# Shaping a nanobody against a DUF7344 domain

A tyrosine on one helix of the target, a DUF7344 domain-containing protein, meets every CDR loop of the starting nanobody.

Target sequence: MYEGIQGSQQDGHRIDELYEVLAHRRRRFVLYELYERDSHVSVSELVDALFAWEHRAGDEQTTRESIRASLVRSHLPRMERAGIVNYDAEANTVSLAPGESQTKQIRDLAISHARR

Starting nanobody: QVQLQESGGGLVQPGGSLRLSCAASGFNIEYFIMGWFRQAPGKEREFVAASRGYSGRTNYADSVKGRFTISTDNAKNTVYLQMNSLNSGDTAVYYCAAAVFLSVRRLTPSSVDYWGQGTQVTVSS

The two are predicted to dock like this:
Amino acid sequence: MYEGIQGSQQDGHRIDELYEVLAHRRRRFVLYELYERDSHVSVSELVDALFAWEHRAGDEQTTRESIRASLVRSHLPRMERAGIVNYDAEANTVSLAPGESQTKQIRDLAISHARR
Amino acid sequence: QVQLQESGGGLVQPGGSLRLSCAASGFNIEYFIMGWFRQAPGKEREFVAASRGYSGRTNYADSVKGRFTISTDNAKNTVYLQMNSLNSGDTAVYYCAAAVFLSVRRLTPSSVDYWGQGTQVTVSS
């Protein structure tokens, strides 16, 4: 197996992973917040931001506790496995994983979702 | 199709006020940094103001701070620029701009993903 072929299969797999991550609106929101803040962000800060956003959108049933549970148990681990964020569960902080190529792919997919 | 359509420009006397609107179609402004730039004849396009739709975070050029206010109405998918205490230095074509994956503090002409067509603001006695 040539590196080029492996790289092409890895790129295709990578694109599928990014598409899956961007399919959920809470995961997209986390990315927007991380890019805005350009630094480590606490999980509590993300919870507060998501809570405010969803309540402005009319989601009165959403609680901070349910948001935190979804971030800690599902979204942040999924985003970390995809290599999009660094999630420090002990410190309860999140940051963007480095990667200029990954940033371009995420940007292109986010623009595609925003055009829908 | 992505479109940004500005309106509200016109002729105004010094000290007067105008409110510019930018209606977006083909995308949800909530996910973008929305901003205003302006270009006077013979000059480069310059930053005026930026806002993050979902949070209300803003950034302003020093020359307009305290006089201009950017705001958004996510339900109408529209961004506004309220311009008060206008002077002759504010005469320009004003452009609506949208960008993704930035901070409001980093919006520059090269970072803009979509531009509007522009609306003329003229301040004269």
């Amino acid at each position: 197996m040539y590196e080029g072929i492996q790289g092409s299969q890895q790129d295709g797999h990578r694109i599928d992973e990014l598409y899956e991550v961007l399919a959920h609106r809470r995961r997209r929101f986390v990315l927007y917040e991380l890019y805005e803040r350009d630094s480590h962000v606490s999980v509590s800060e993300l919870v507060d931001a998501l809570f405010a956003w969803e309540h402005r959108a009319g989601d009165e049933q959403t609680t901070r506790e349910s948001i935190r549970a979804s971030l800690v148990r599902s979204h942040l681990p999924r985003m970390e496995r995809a290599g999009i964020v660094n999630y420090d569960a002990e410190a309860n902080t999140v940051s963007l994983a480095p990667g200029e190529s990954q940033t371009k792919q995420i940007r292109d997919l986010a623009i595609s979702h925003a055009r829908r | 199709q992505v479109q940004l359509q500005e309106s509200g420009g016109g002729l105004v006397q010094p000290g007067g006020s105008l409110r510019l609107s930018c209606a977006a179609s083909g995308f949800n402004i909530e996910y973008f940094i929305m901003g205003w730039f302006r270009q006077a004849p013979g000059k480069e396009r310059e930053f005026v103001a930026a806002s993050r739709g979902y949070s209300g975070r803003t950034n302003y050029a020093d020359s307009v701070k305290g006089r201009f206010t950017i705001s958004t109405d996510n339900a109408k998918n529209t961004v506004y620029l309220q311009m008060n205490s206008l002077n002759s230095g504010d005469t320009a074509v004003y452009y609506c701009a949208a960008a993704v994956f930035l901070s409001v503090r980093r919006l520059t002409p090269s970072s803009v993903d979509y531009w509007g067509q522009g609306t003329q603001v003229t301040v004269s006695s």

That residue is target Tyr32, and the site around it mixes nonpolar side chains with charged ones such as Glu33, Glu36 and Arg107. All structures and changes in binding described here come from computation, not experiment. Numbering runs sequentially along each chain rather than by an antibody scheme, and every substitution is made in the binder, on the best design so far.

## Step 1: Arg52→His, Val100→Tyr, Asp113→Glu

Arg52 in CDR2 forms a salt bridge with target Glu36. In CDR3, Val100 rests against target Arg107 and Ile111, and Asp113 pairs with that arginine. Together the substitutions are predicted to impair binding. No reliable pose emerges, so a lost salt bridge and crowding by tyrosine are only possible causes.

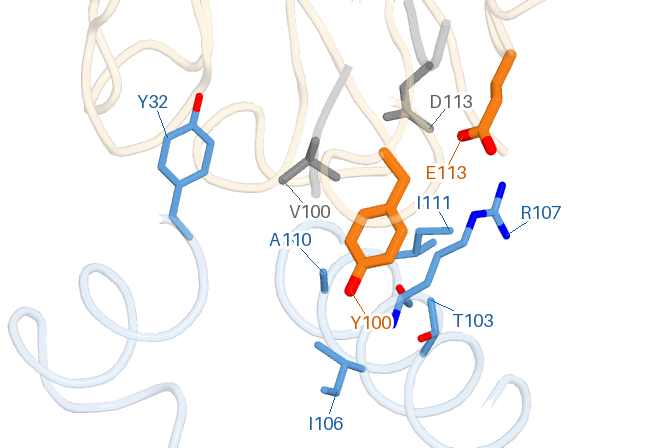
Val100→Tyr and Asp113→Glu near target Arg107 and Ile111, with old side chains gray, new ones orange and target residues blue. Only one of the repeated predictions is pictured each time, with dashes for its possible hydrogen bonds; the text goes by what most predictions agree on, which may be fewer bonds.

## Step 2: Val100→Trp, Phe101→Met

Beside Val100, binder Phe101 occupies a pocket lined by target Leu31, Tyr32, Tyr35, Ile106, Arg107 and Ala110. By the model, this variant is far less likely to bind. It cannot be placed with confidence; tryptophan may be too bulky, or flexible methionine may fit the pocket poorly.

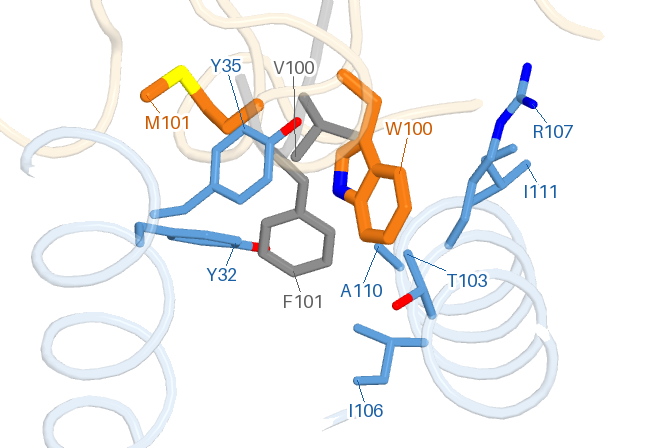
Val100→Trp and Phe101→Met among target Tyr32, Tyr35, Arg107 and Ile111.

## Step 3: Tyr54→Arg, Phe101→Met, Asp113→Tyr

Tyr54 in CDR2 lies against target Phe29, Tyr32 and Trp53 and hydrogen-bonds to Glu33. Binder Phe101 fills the pocket, and Asp113 pairs with target Arg107. The set is predicted to impair binding severely. The new contacts are uncertain, but aromatic packing and a charge pair are plausibly lost together.

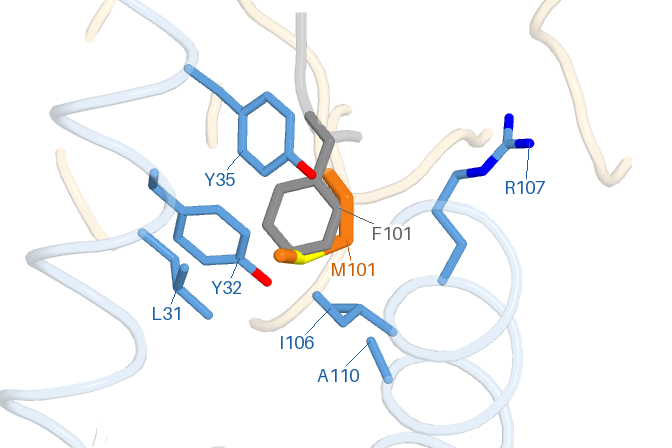
Phe101→Met beside target Leu31, Tyr32, Tyr35 and Ile106.

## Step 4: Val100→Pro, Leu102→Gly, Pro109→Ser

Within CDR3, Val100 makes a backbone hydrogen bond to target Arg107, Leu102 grazes target Tyr35 and Glu36, and Pro109 has no lasting contact. The model rates the result less likely to bind and gives no dependable pose. Proline and glycine alter backbone freedom, so the loop may change shape.

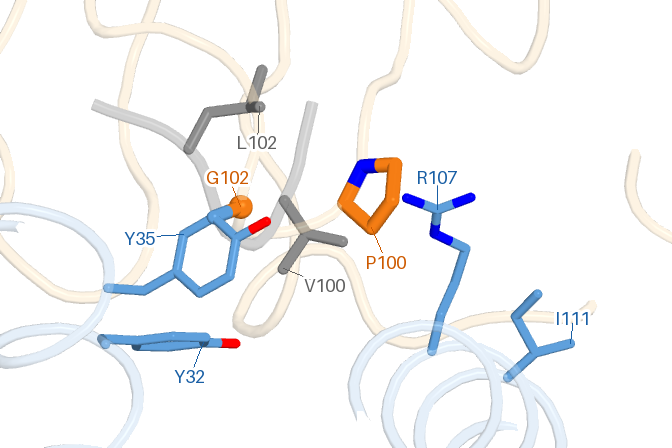
Val100→Pro and Leu102→Gly with target Tyr32, Tyr35, Arg107 and Ile111.

## Step 5: Phe32→Leu, Phe101→Trp, Arg106→Tyr

Phe32 in CDR1 touches target Ala114, while in CDR3 Phe101 sits in the pocket and Arg106 forms a salt bridge with target Asp38. These substitutions are predicted to impair binding. With the geometry unresolved, an overfilled pocket and the missing charge are both candidate explanations.

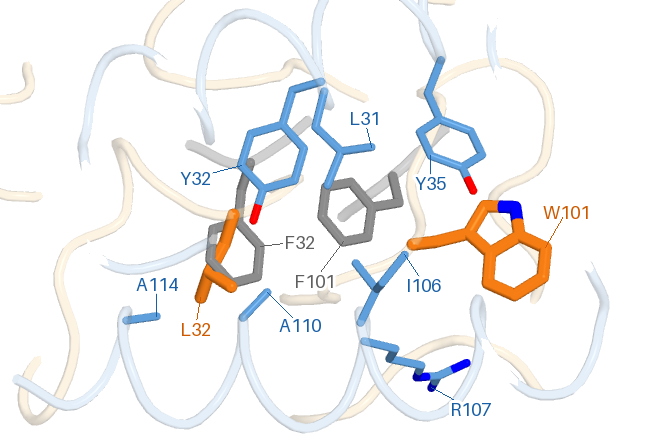
Phe101→Trp and Phe32→Leu near target Tyr32, Tyr35, Ala110 and Ala114.

## Step 6: Tyr31→Phe, Arg52→Leu, Val100→Ile

Tyr31 in CDR1 leans on target Tyr32 and Trp53. Binder Arg52 pairs with target Glu36, and Val100 touches target Arg107 and Ile111. The combination is predicted to improve binding, and all three substitutions are carried forward.

Phe31 adds contact with target Phe29, and Ile100 reaches target Tyr32. Leu52 rests against target Glu36 without a salt bridge, while binder Tyr54 loses its packing against target Glu33. Broader nonpolar contact probably outweighs the losses, though no single substitution can be credited.

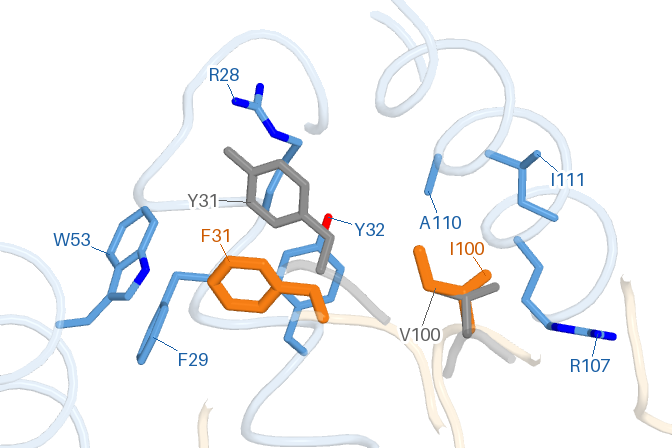
Val100→Ile and Tyr31→Phe with target Phe29, Tyr32, Trp53 and Ile111.

## Step 7: Phe101→Gly, Ser111→Asp, Tyr114→Phe

In CDR3, Phe101 fills the pocket, Ser111 has a backbone hydrogen bond to target Arg107, and Tyr114 touches target Ile111. Binding becomes far less likely, by the model. No trustworthy pose results, but glycine has no side chain, making an emptied pocket the leading suspect.

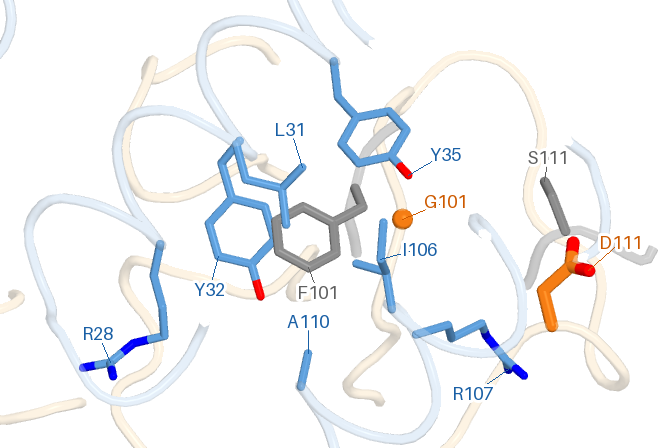
Phe101→Gly and Ser111→Asp near target Tyr32, Tyr35 and Arg107.

## Step 8: Gly26→Leu, Glu30→Leu, Ser103→Arg

In CDR1, Gly26 and Glu30 lightly brush target Arg115 and Trp53, respectively. Ser103 in CDR3 nestles against target Glu36 and hydrogen-bonds to its backbone. Replacing them is predicted to impair binding greatly. The pose is uncertain; arginine may not fit where serine does, or removing Glu30 may be costly.

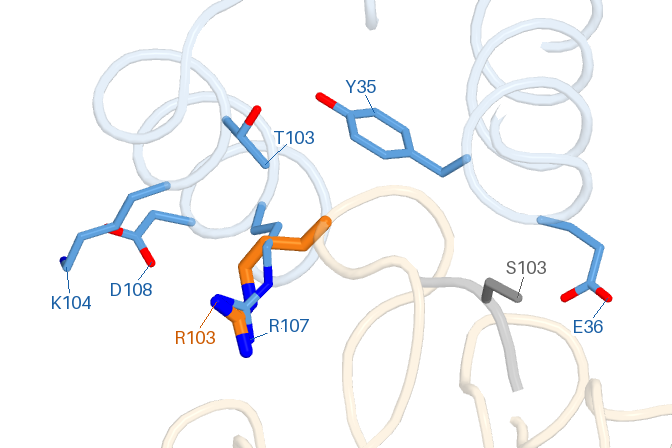
Ser103→Arg near target Tyr35, Glu36 and Arg107, with the variant laid onto the earlier design's pose.

## Step 9: Leu52→Val, Ile100→Val, Ser103→Asp

Leu52 and Ser103 both contact target Glu36, and Ile100 spans target Tyr32, Arg107 and Ile111. The model finds this variant much less likely to bind and cannot place it reliably. Aspartate could be repelled by target Glu36, and the shorter valines may give up packing.

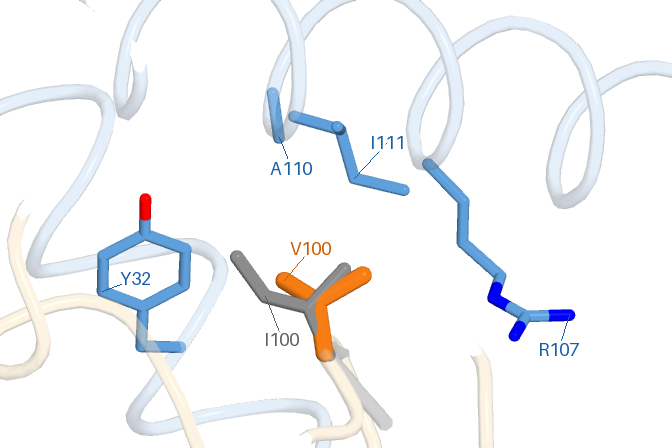
Ile100→Val beside target Tyr32, Arg107, Ala110 and Ile111.

## Step 10: Phe101→Leu

The Phe101 ring sits between target Leu31, Tyr32 and Tyr35 on one side and Ile106, Arg107 and Ala110 on the other. This lone substitution is predicted to improve binding greatly, and it is kept.

Leu101 touches the same residues. Binder Arg105 gains a hydrogen bond to the backbone of target Arg37, while binder Ile100 and Tyr114 stop packing against target Arg107 and Ile111, respectively. These contacts do not explain so large a gain; perhaps the smaller, branched side chain fits with less strain.

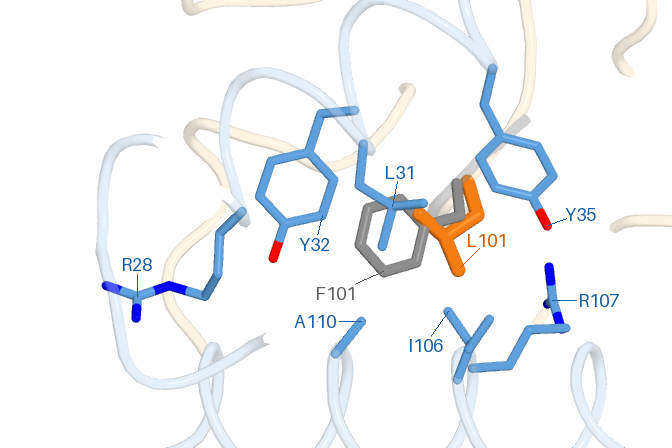
Phe101→Leu among target Leu31, Tyr32, Tyr35, Ile106, Arg107 and Ala110.

## Step 11: Glu30→Asp, Phe31→Asp, Leu102→Val

Glu30 hydrogen-bonds to target Trp53, Phe31 lies against target Phe29, Tyr32 and Trp53, and Leu102 skims target Tyr35 and Glu36. The variant is far less likely to bind, by the model.

Asp30 loses the hydrogen bond. Asp31 hydrogen-bonds to target Tyr32 and touches Ala114 but leaves the other rings, while binder Val102 stays peripheral. Either aspartate could account for the decline.

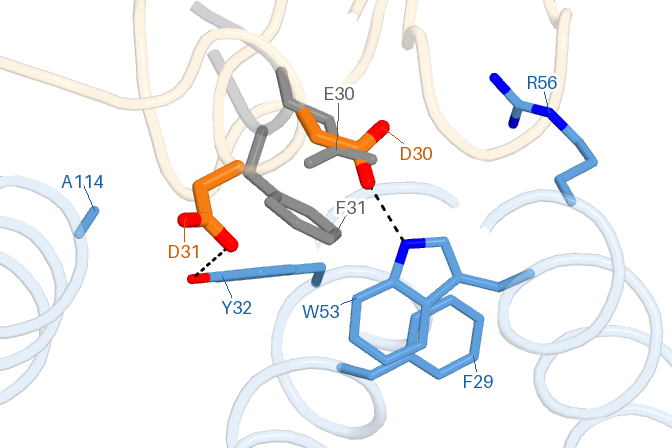
Phe31→Asp and Glu30→Asp near target Phe29, Tyr32, Trp53 and Arg56.

## Step 12: Phe31→Asp, Leu102→Val

The same substitutions at Phe31, on the target's aromatic patch, and at peripheral Leu102 now come with binder Glu30 retained. They too are predicted to impair binding strongly. Asp31 again misses target Phe29 and Trp53, and Glu30 loses its hydrogen bond anyway. A charge against aromatic rings seems the likelier cause, although Val102 is not excluded.

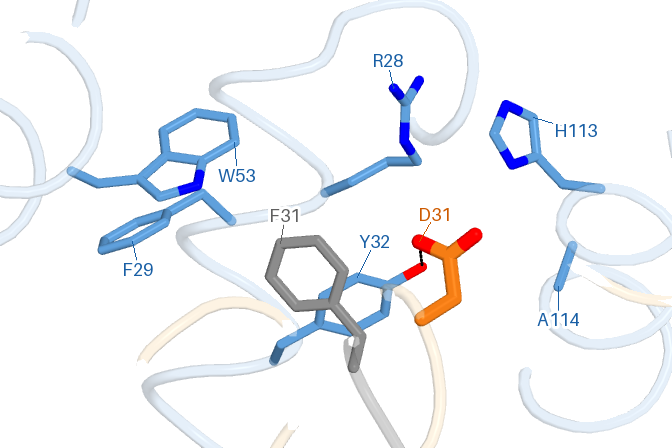
Phe31→Asp with target Phe29, Tyr32, Trp53 and Ala114.

## Step 13: Glu30→Asp

Here the only change shortens Glu30, the hydrogen-bond partner of target Trp53, by one carbon. By the model, that makes binding far less likely. Asp30 holds no stable contact, and binder Arg105 and Arg106 lose contacts with target Arg37 and Asp38, respectively. Since the charge is unchanged, reach appears to matter.

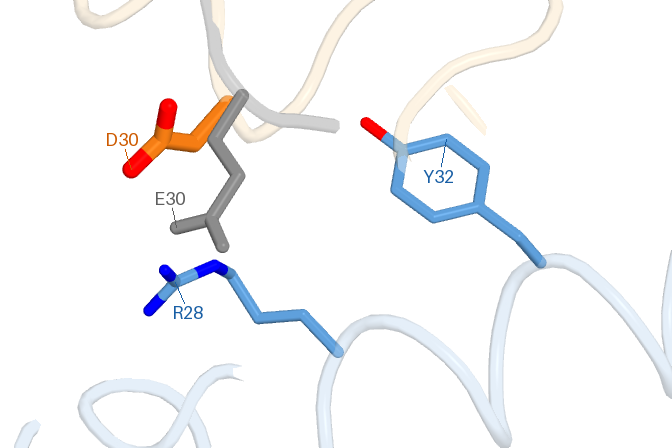
Glu30→Asp near target Arg28 and Tyr32, with the old binder laid onto the new pose.

## Step 14: Leu52→Asn, Leu102→Ser

Leu52 rests on target Glu36, and Leu102 only grazes target Tyr35 and Glu36. With this pair the nanobody is more likely to bind, by the model, and both substitutions join the best design so far.

Asn52 hydrogen-bonds to target Glu36, and Ser102 remains marginal. Binder Gly26, Ser103 and Arg106 gain hydrogen bonds to target Arg115, Glu36 and the Tyr35 backbone, respectively. An amide plausibly suits the carboxylate, and serine a largely exposed position, but their effects cannot be separated.

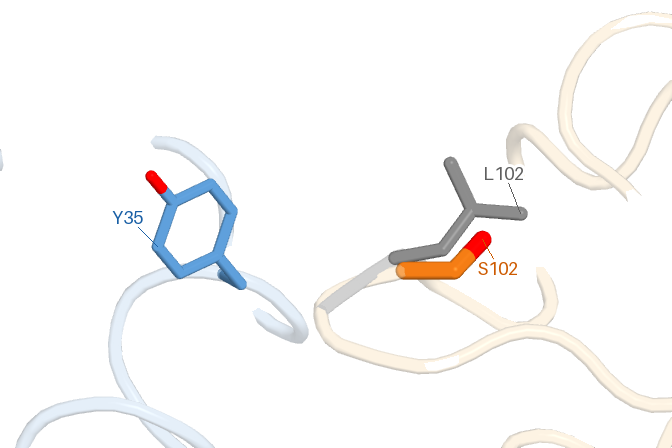
Leu102→Ser beside target Tyr35.

## Step 15: Phe27→Arg, Tyr54→Asn, Asp113→Arg

Phe27 in CDR1 lies against target Arg115, Tyr54 engages target Phe29, Tyr32 and Glu33, and Asp113 pairs with target Arg107. The substitutions are predicted to impair binding sharply, leaving no credible pose. Each new arginine could face a like charge, and asparagine probably cannot replace the ring's packing.

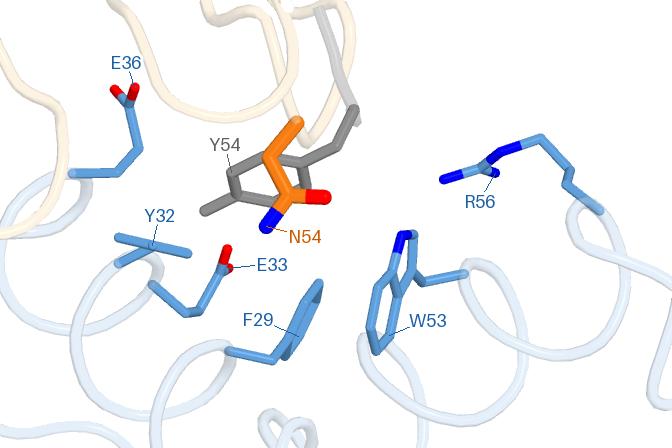
Tyr54→Asn near target Phe29, Tyr32 and Glu33, with the variant laid onto the earlier design's pose.

## Step 16: Phe32→Met, Tyr54→Leu, Leu101→Val

Phe32 touches target Ala114, Tyr54 hydrogen-bonds to the side chain and backbone of target Glu33, and Leu101 fills the pocket. The model judges this variant much less likely to bind.

Met32 has no steady partner. Leu54 still lies against the aromatic patch but lacks the bonds to target Glu33, and Val101 reaches only target Tyr35 and Arg107. The losses probably add up.

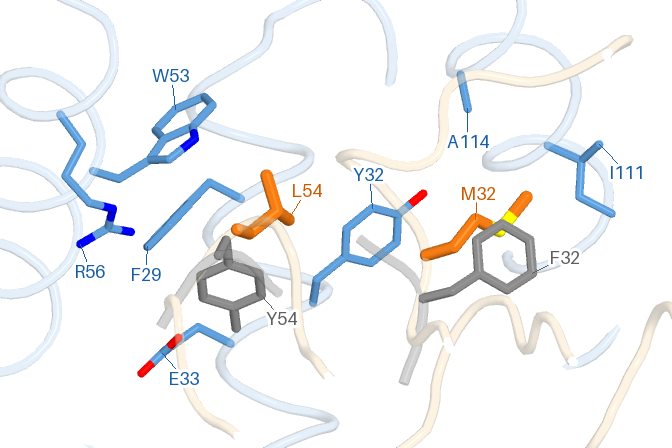
Tyr54→Leu and Phe32→Met with target Phe29, Glu33, Trp53 and Ala114.

## Step 17: Leu101→Val

Leu101, which contacts both sides of the pocket, now changes alone. Valine is predicted to impair binding, though less than the previous combination. It no longer reaches target Leu31 or Ala110, which suggests that it is too short to fill the space.

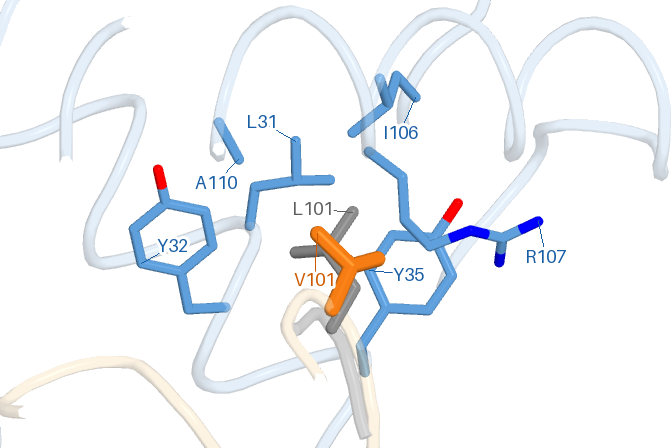
Leu101→Val among target Leu31, Tyr32, Tyr35 and Ala110.

## Step 18: Ile100→Pro, Val104→Leu

In CDR3, Ile100 covers target Tyr32, Arg107, Ala110 and Ile111, while Val104 makes a backbone hydrogen bond to target Glu36. The resulting design is far less likely to bind, by the model. Its placement is unclear; proline may distort the loop beside binder Leu101, though Leu104 could contribute.

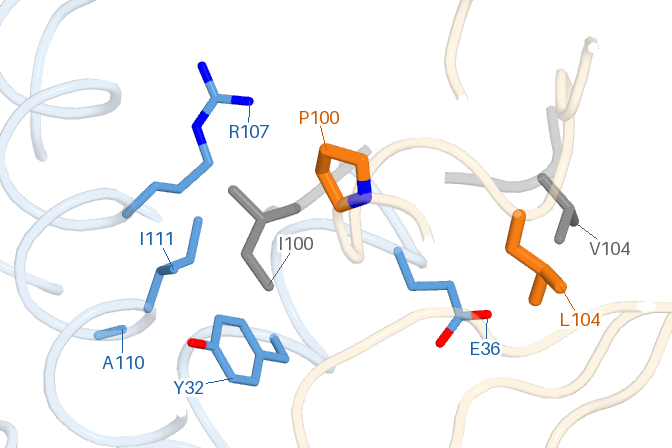
Ile100→Pro and Val104→Leu near target Tyr32, Glu36, Arg107 and Ile111.

## The final design

The best design overall comes from step 14 and carries Tyr31→Phe, Arg52→Asn, Val100→Ile, Phe101→Leu and Leu102→Ser. By the model, it is far more likely to bind than the starting nanobody, and its interface is predicted with confidence.

Final nanobody: QVQLQESGGGLVQPGGSLRLSCAASGFNIEFFIMGWFRQAPGKEREFVAASNGYSGRTNYADSVKGRFTISTDNAKNTVYLQMNSLNSGDTAVYYCAAAILSSVRRLTPSSVDYWGQGTQVTVSS

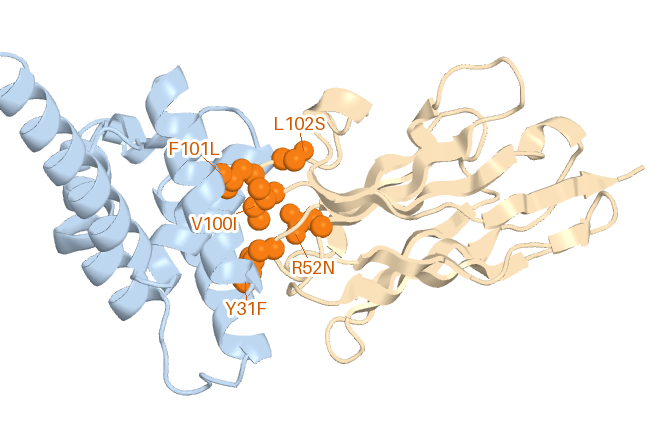
The whole final complex, with the target pale blue, the binder pale orange and side chains that differ from the start as orange spheres.

## What this target wants from a binder

The predictions favor a nonpolar core around target Tyr32. Binder position 101 gives the clearest evidence, with leucine preferred to both larger phenylalanine and smaller valine. Binder Ile100, Phe31 and Tyr54 complete the core, though their support comes from combined substitutions.

Around that core, the predictions favor polar side chains that reach their partners, notably glutamate over aspartate at binder position 30, opposite target Trp53. The best design also offers Asn52 and Ser103 to target Glu36 and Tyr54 to target Glu33. It keeps salt bridges from binder Arg57, Arg106 and Asp113 to target Glu33, Asp38 and Arg107, respectively.

Judging only from combinations, the predictions disfavor proline or aromatic bulk at binder position 100, aspartate at 31, a charge at 103, and replacement of Tyr54 or Asp113.